The site on this OmpA family protein from Xanthomonadaceae posed a problem of mixed chemistry. Its helices carried nonpolar side chains right beside acidic ones, next to a loop with exposed backbone, so a binder had to cover a greasy surface without leaving polar groups unpartnered. All structures and outcomes here were computed, not measured, and real binding may differ.

Target sequence: MQAGADSKATLYFEVGSAALPADFETALSGVYHRMQRDPALKARVSGFHDRSGDPAANAELAKQRASVVHDWLIAQGIAAERVSMDKPAETTGDGNANDARRVEVLVE

Starting nanobody: EVQLVESGGGLVQPGRSLTLSCAASGFTVSDKMMGWYRQAPGKQRELVAAIIYEDLVYADSVKGRFTISRDNAKNSIYLQMNSLRPEDTALYYCAAIEKDIKETYWGQGTQVTVSS

Computed backbone of the complex, before any changes:
């Protein structure tokens, strides 16, 4: 088990979709296993969107993406009080639009 | 009152197929996260397959062999189990998954035994 690699996971989503990406289990495995091993740890799930299109629709899609990831952790048996969701955030600055459409899971 | 009733389990030989059914009452299956879990003797209960919003998710050990589906008209979910193996032997539970797993509704389970 490597430190750092198990404290943050990032999932990237297709345009207009909240469907889990094909690599989602691989992306989440380190965080998930760390959460299983240490019941004191909590996860914070954050959804992000790019600046293009309708801001309200983008925020809702980012929330849906975060919700799918949150709910997957619950289905795997992580207690609900250990998993929180942040409000959707817009990625600004020099980021690629593809990199903006993501969910981050931070163990803390 | 929420109820989940599983059926379709049985004793089958390796390589054969079974279809499990779960009839729900007291709620609409499309309104909840639905899943199939299994528990083999001496092991912890594990997720086999789930419908989470629009995603179908599967345990690695069953990918390509099992298919979860939902029939809203019959208020039911199903688990099609193909190419069964001895390690699939377990008590299979239908679940209406809640935001806290401790509050999840469970059926009574249906036994699947895969043996020569």
């Amino acid at each position: 088990m490597q430190a750092g690699a198990d404290s943050k996971a990032t999932l990237y989503f297709e345009v207009g979709s909240a469907a889990l990406p094909a690599d989602f289990e691989t992306a989440l495995s380190g965080v998930y296993h760390r959460m299983q091993r240490d019941p004191a740890l909590k996860a914070r799930v954050s959804g992000f969107h790019d600046r293009s299109g309708d801001p309200a629709a983008n925020a809702e899609l980012a929330k849906q993406r975060a919700s799918v990831v949150h709910d997957w952790l619950i289905a795997q048996g992580i207690a609900a009080e250990r998993v929180s969701m942040d409000k959707p955030a817009e990625t600004t600055g020099d980021g690629n639009a593809n990199d903006a459409r993501r969910v981050e899971v931070l163990v803390e | 009152e929420v109820q989940l009733v599983e059926s379709g389990g049985g004793l089958v030989q390796p390589g054969r197929s079974l279809t499990l059914s779960c009839a729900a009452s007291g709620f609409t299956v499309s309104d909840k996260m639905m899943g199939w879990y299994r528990q083999a003797p001496g092991k912890q209960r594990e997720l086999v397959a789930a419908i989470i919003y629009e995603d179908l998710v599967y345990a690695d050990s069953v990918k390509g062999r099992f298919t979860i589906s939902r029939d809203n008209a019959k208020n039911s979910i199903y688990l099609q189990m193909n190419s069964l193996r001895p390690e699939d032997t377990a008590l299979y539970y239908c679940a209406a998954i809640e935001k806290d797993i401790k509050e999840t509704y469970w059926g009574q389970g249906t036994q699947v035994t895969v043996s020569s």

Numbering is sequential along each chain, with no antibody scheme, and residues are the binder's unless marked as the target's. Each trial was built on the incumbent, the best design so far, and compared with it.

## Trial 1: Tyr53Ala, Lys102Glu

With Tyr53Ala and Lys102Glu engineered in, the target was predicted to find the binder a looser partner. Tyr53 in CDR2 had lain against target Ser67, Val68 and Asp71, hydrogen-bonding to the last, while Lys102 in CDR3 had grazed target Glu81. The variant could not be placed reliably; lost ring contacts or repulsion between glutamates may have contributed.

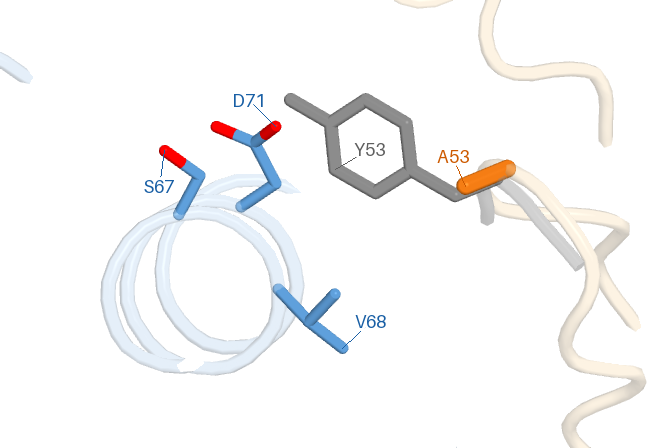
Tyr53Ala on the earlier pose (old side chain gray, new orange), with target Ser67, Val68 and Asp71 in blue. In every panel, a dashed line is a polar contact in that particular model; the description keeps to bonds found in a majority of the models.

## Trial 2: Ile52Ala, Glu98Ile

With Ile52Ala and Glu98Ile made, the binder was expected to bind worse. Ile52 in CDR2 had rested on target Asp71 and Trp72, whereas Glu98 in CDR3 only brushed target Ile74. No dependable pose emerged, but alanine plausibly left a gap.

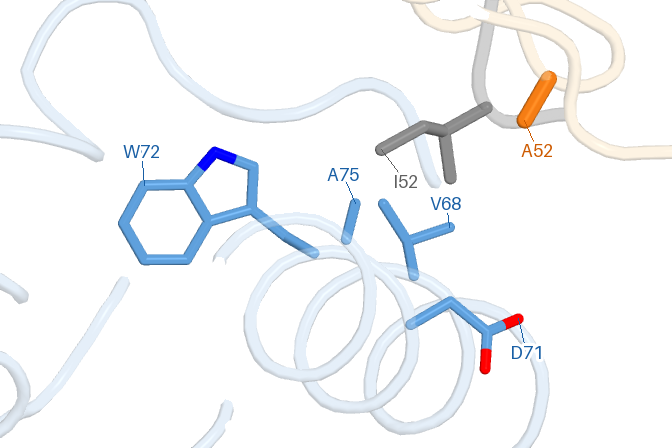
Ile52Ala on the earlier pose, with target Asp71 and Trp72.

## Trial 3: Tyr53Phe, Glu98Ile

Following Tyr53Phe and Glu98Ile, predicted affinity decreased. Phenylalanine lacked the hydroxyl that had bonded to target Asp71, but the pose was uncertain and Glu98Ile could equally have been responsible. The starting design remained the incumbent.

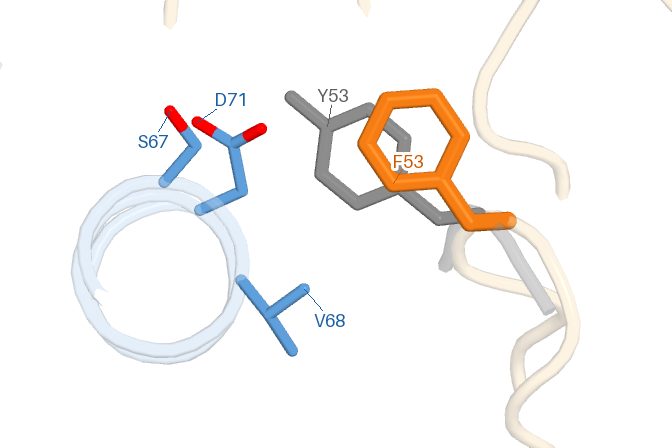
Tyr53Phe on the earlier pose, with target Ser67, Val68 and Asp71.

## Trial 4: Glu98Phe, Ile101His

Following Glu98Phe and Ile101His in CDR3, modelled binding was enhanced, and both were carried forward. Neither new side chain touched the target steadily, and Val57 lost contact with target Phe24, so the contacts did not explain the gain.

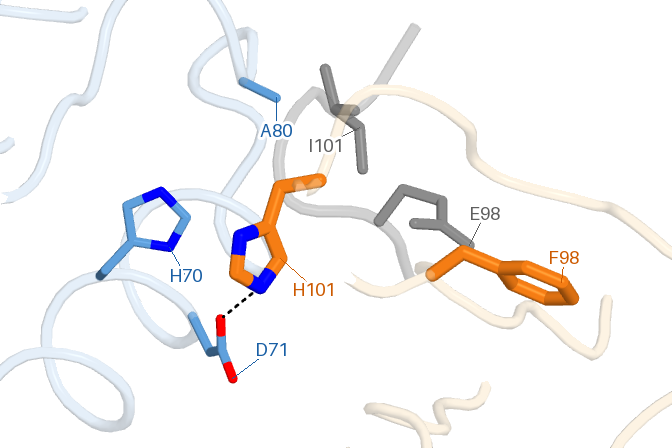
Glu98Phe and Ile101His, old binder overlaid on the new pose, with target His70, Asp71 and Ala80.

## Trial 5: Met33Asp, Asp55Glu

Computationally, the binder carrying Met33Asp and Asp55Glu bound far less favorably than the incumbent, with no reliable pose. Met33 in CDR1 had covered target Asp71, Ile74 and Ala75. Asp55 in CDR2 had sat against target Ala19 and Leu20, hydrogen-bonding to the Leu20 backbone. Target Asp71 may have repelled Asp33, and the longer Glu55 may have overshot the loop.

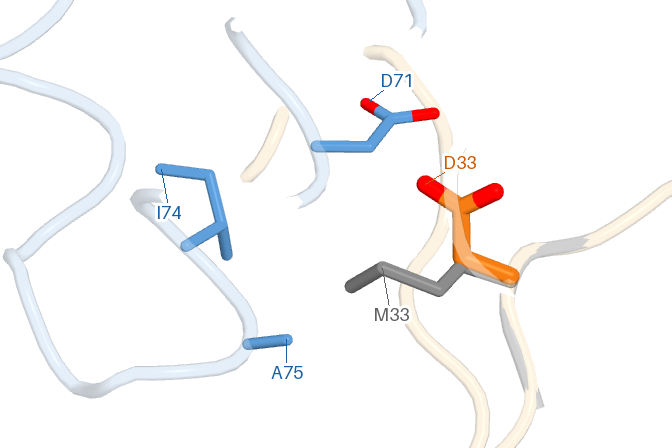
Met33Asp on the earlier pose, with target Asp71, Ile74 and Ala75.

## Trial 6: Asp55Leu, His101Asn

Asp55Leu with His101Asn made the binder a far looser predicted partner, of uncertain placement. His101 had made no steady contact, so suspicion fell on Leu55, whose side chain could not hydrogen-bond to the target loop and perhaps offered too little in exchange.

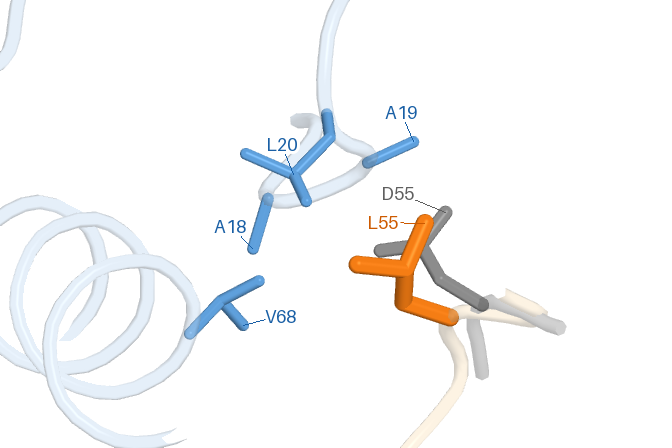
Asp55Leu with target Ala18, Ala19, Leu20 and Val68.

## Trial 7: Tyr53Leu, Asp55Phe

With Tyr53Leu and Asp55Phe, the binder was expected to bind about equally well, and the incumbent stayed. Leu53 kept the tyrosine's contact with target Val68 but not Gln64. Phe55 gave up the backbone hydrogen bond and lay on target Ala18, Ala19 and Val68, while Leu47 reached target Gln76 and Lys99 reached target Asp71. New packing apparently offset the losses.

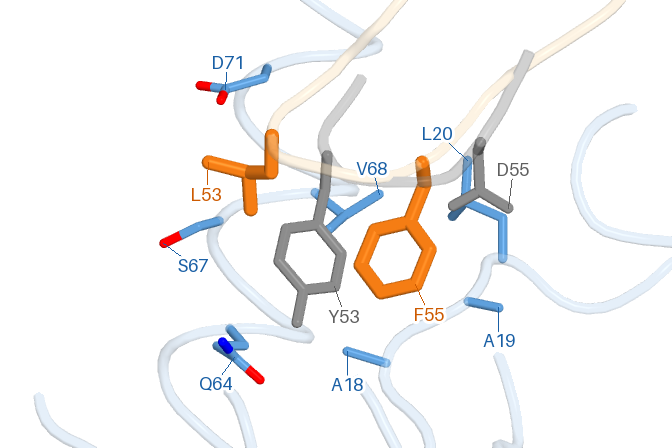
Tyr53Leu and Asp55Phe with target Ala18, Ala19, Leu20, Gln64 and Val68.

## Trial 8: Ile52Pro, Asp55Arg

After Ile52Pro and Asp55Arg, computed affinity decreased sharply and no clear pose remained. Ile52 had nestled among target Val68, Asp71 and Trp72. Proline may have distorted CDR2, and arginine was probably a poor substitute for the short aspartate against the target loop.

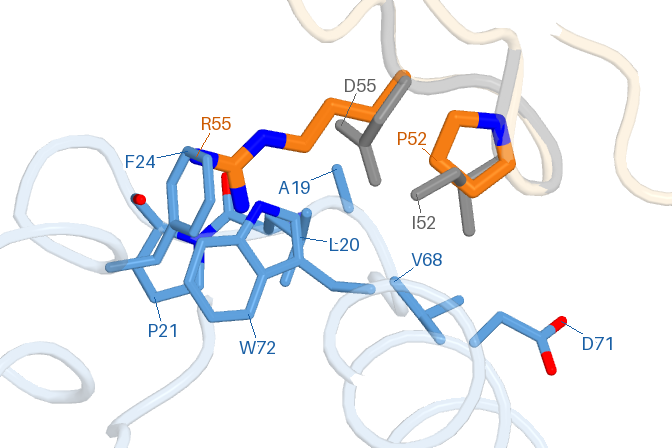
Ile52Pro and Asp55Arg on the earlier pose, with target Leu20, Val68, Asp71 and Trp72.

## Trial 9: Ile52Leu, His101Pro

Following Ile52Leu and His101Pro, predicted binding was greatly reduced, without a trustworthy pose. Leucine is as nonpolar as isoleucine but branches differently, so shape may have mattered beside target Trp72. Alternatively, proline may have bent CDR3.

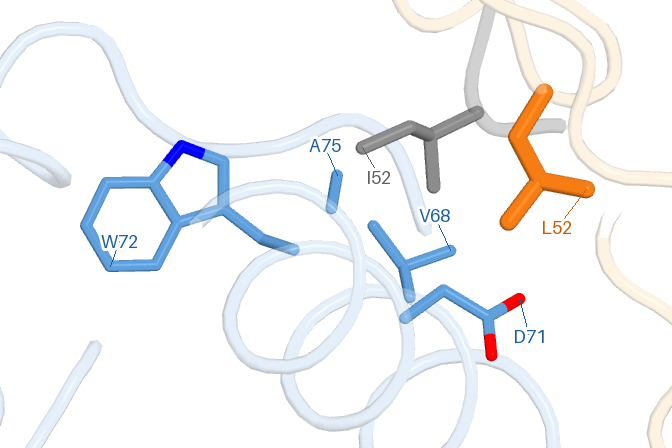
Ile52Leu on the earlier pose, with target Val68, Asp71 and Trp72.

## Trial 10: Val57Asp, Tyr58Trp

In the model, the binder carrying Val57Asp and Tyr58Trp in CDR2 compared very unfavorably with the incumbent. Val57 had leaned on target Trp72, while Tyr58 had scarcely reached target Glu25. The new pose was unresolved, but burying a charge against an aromatic ring was a likely cost.

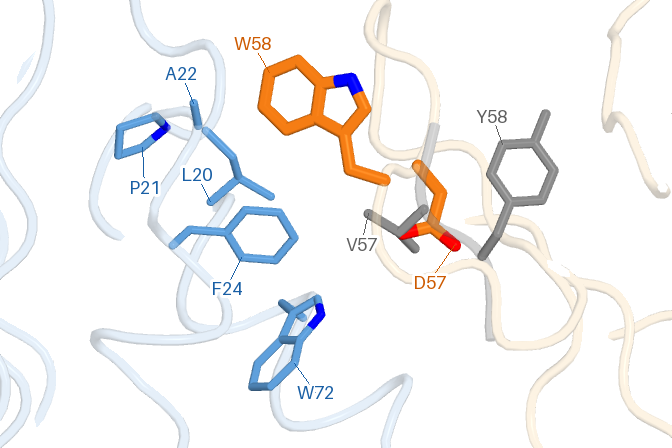
Val57Asp and Tyr58Trp on the earlier pose, with target Phe24 and Trp72.

## Trial 11: Asp55Gly, Lys102Arg

Given Asp55Gly and Lys102Arg, the target was predicted to find the binder a much looser partner, with no settled pose. Arginine kept the charge of a lysine that had only skimmed target Ala80. Glycine, leaving no side chain to meet target Ala19 and Leu20, seemed the likelier cause.

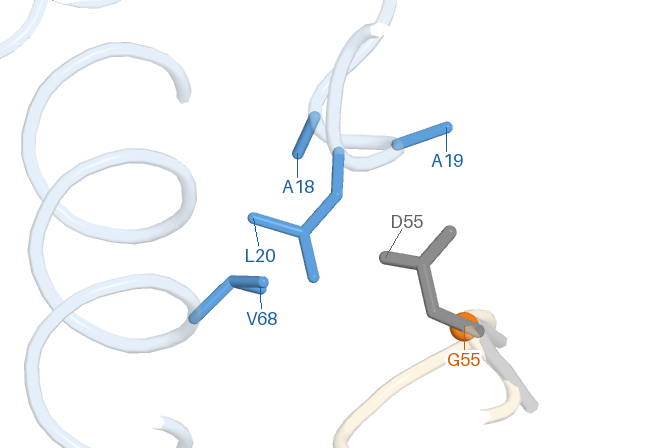
Asp55Gly on the earlier pose, with target Ala19 and Leu20.

## Trial 12: Met33Pro, Glu103Lys

With Met33Pro and Glu103Lys, the binder was expected to bind better, and it became the incumbent. Pro33 touched target Asp71 but no longer Ile74 or Ala75. Ile97 gained contact with target Ala75, and Tyr53 regained its packing and hydrogen bond with target Asp71. Position 103 in CDR3 made no steady contact either way. Compact proline may have let its neighbors settle, or lysine may have suited the acidic surface from a distance.

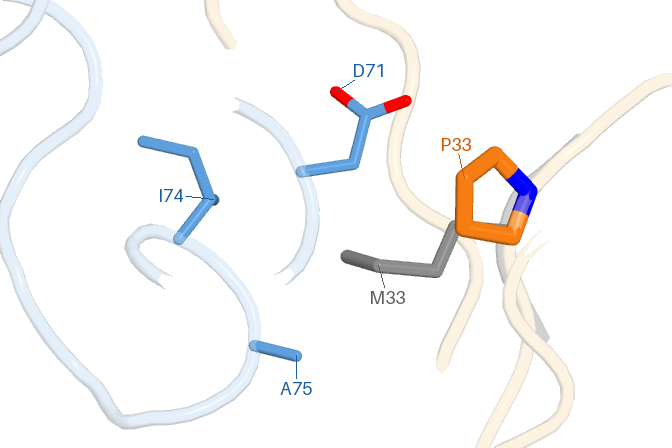
Met33Pro with target Asp71, Ile74 and Ala75.

## Trial 13: Tyr53Ala, His101Ile

Following Tyr53Ala and His101Ile, predicted affinity increased, and both were kept. Ala53 shed the tyrosine's hydrogen bond and merely grazed target Val68, and the restored Ile101 made no steady contact. Lys99 left target Met85 for target Asp71, forming a salt bridge that may have replaced the tyrosine's bond. The contrast with trial 1 suggested that the accompanying mutations mattered.

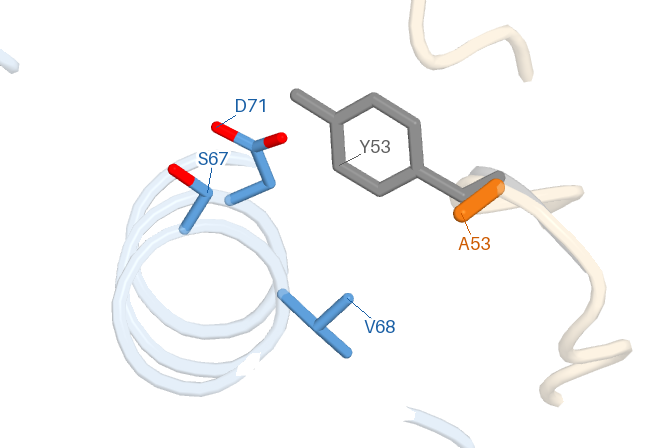
Tyr53Ala with target Ser67, Val68 and Asp71.

## Trial 14: Ile52Thr, Lys99Phe

After Ile52Thr and Lys99Phe, modelled binding was severely reduced and the pose became doubtful. Lys99 in CDR3 had lain along target His70 and Asp71, and phenylalanine could not keep its salt bridge. Threonine also offered less nonpolar surface to target Val68 and Trp72, so either mutation could have been responsible.

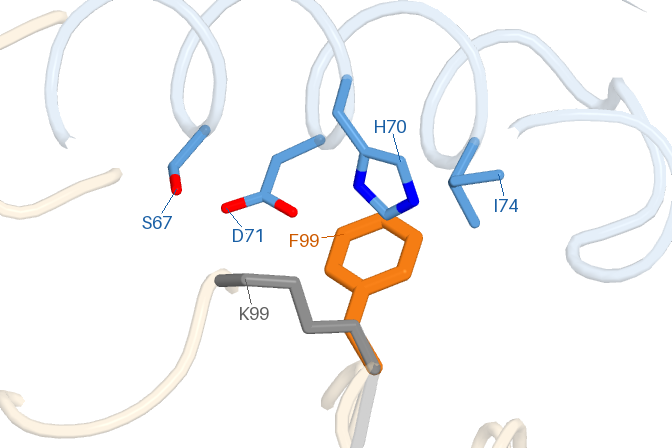
Lys99Phe on the earlier pose, with target His70 and Asp71.

## Trial 15: Pro33His, Tyr58Ala

Computationally, the binder carrying Pro33His and Tyr58Ala bound much less favorably than the incumbent and lacked a credible pose. Histidine may have fitted poorly where proline had met target Asp71. Tyr58, though marginal at target Glu25, might have supported CDR2.

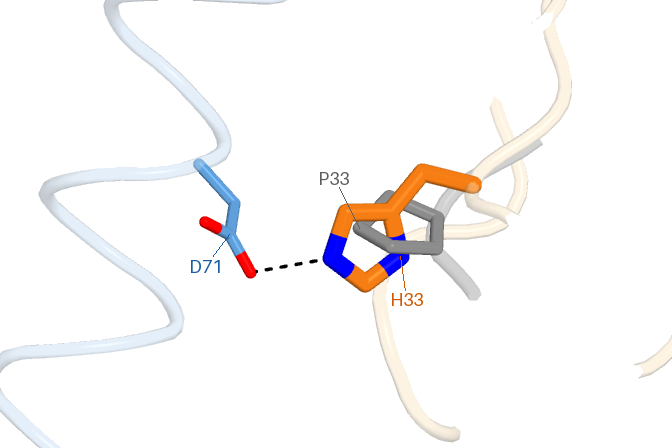
Pro33His with target Asp71.

## Trial 16: Pro33Gly, Ile97Leu

Engineering in Pro33Gly and Ile97Leu gave the target a far looser predicted partner, and the pose shifted. Gly33 lost steady contact with the target. In CDR3, Leu97 met target Asp71 and Ile74, where isoleucine had covered Ile74 and Ala75. Added flexibility or altered branching may have unseated the binder.

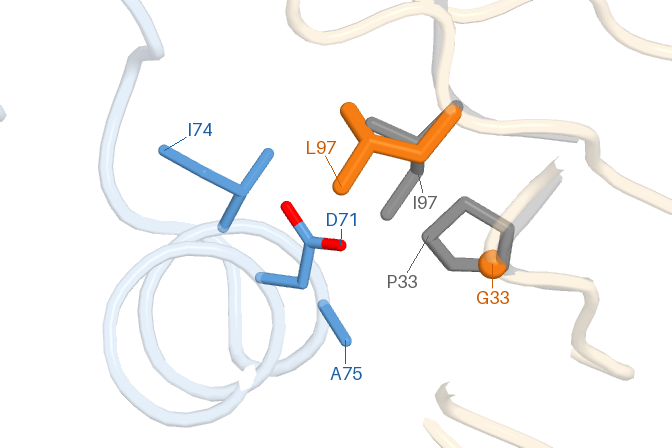
Pro33Gly and Ile97Leu with target Asp71, Ile74 and Ala75.

## Trial 17: Pro33Arg, Asp55Phe

With Pro33Arg and Asp55Phe, the binder was expected to bind far worse, and it could not be placed with confidence. Phe55 had been tolerated at the target loop in trial 7, albeit alongside Leu53. Arginine may therefore have been too bulky for proline's place, despite a charge complementary to target Asp71.

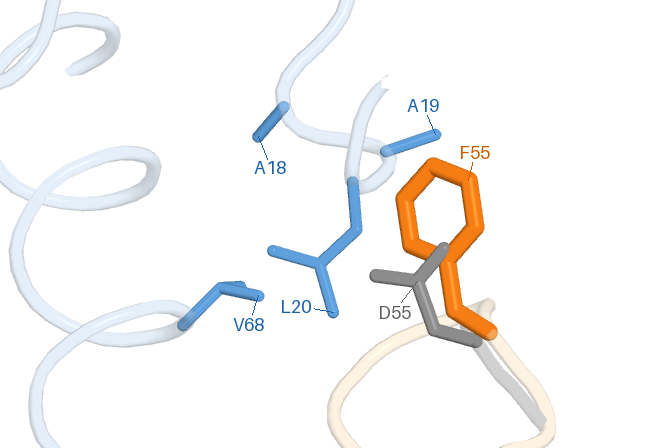
Asp55Phe on the earlier pose, with target Ala18, Ala19, Leu20 and Val68.

## The resulting design

The trial 13 design was the best overall, predicted to bind far better than the start, with a moderately confident interface. It carried Met33Pro, Tyr53Ala, Glu98Phe and Glu103Lys.

Final sequence: EVQLVESGGGLVQPGRSLTLSCAASGFTVSDKPMGWYRQAPGKQRELVAAIIAEDLVYADSVKGRFTISRDNAKNSIYLQMNSLRPEDTALYYCAAIFKDIKKTYWGQGTQVTVSS

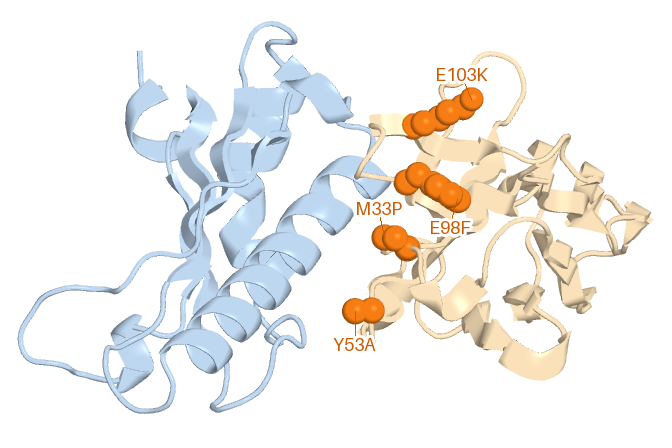
The final complex, target pale blue and binder pale orange, with side chains that differ from the start as orange spheres.

Mutations came in pairs, so preferences at single positions remained inferences. The predictions favored compact nonpolar side chains on the helices: Ile52 on target Val68, Asp71 and Trp72, Val57 on target Phe24 and Trp72, Ile97 on target Ile74 and Ala75, and Pro33 on target Asp71. They also favored partners for the polar groups, with Lys99 pairing with target Asp71 and Asp55 bonding to the target Leu20 backbone. Position 53 needed no ring in this setting. Framework Tyr37 and Leu47 on target Ala75, and Lys63 paired with target Glu25, were never varied.

The predictions argued against acid at 33 or 57, glycine or large polar residues at 33, and replacing Ile52, Ile97 or Lys99. They also disfavored giving up the hydrogen bond at 55 without new packing in return.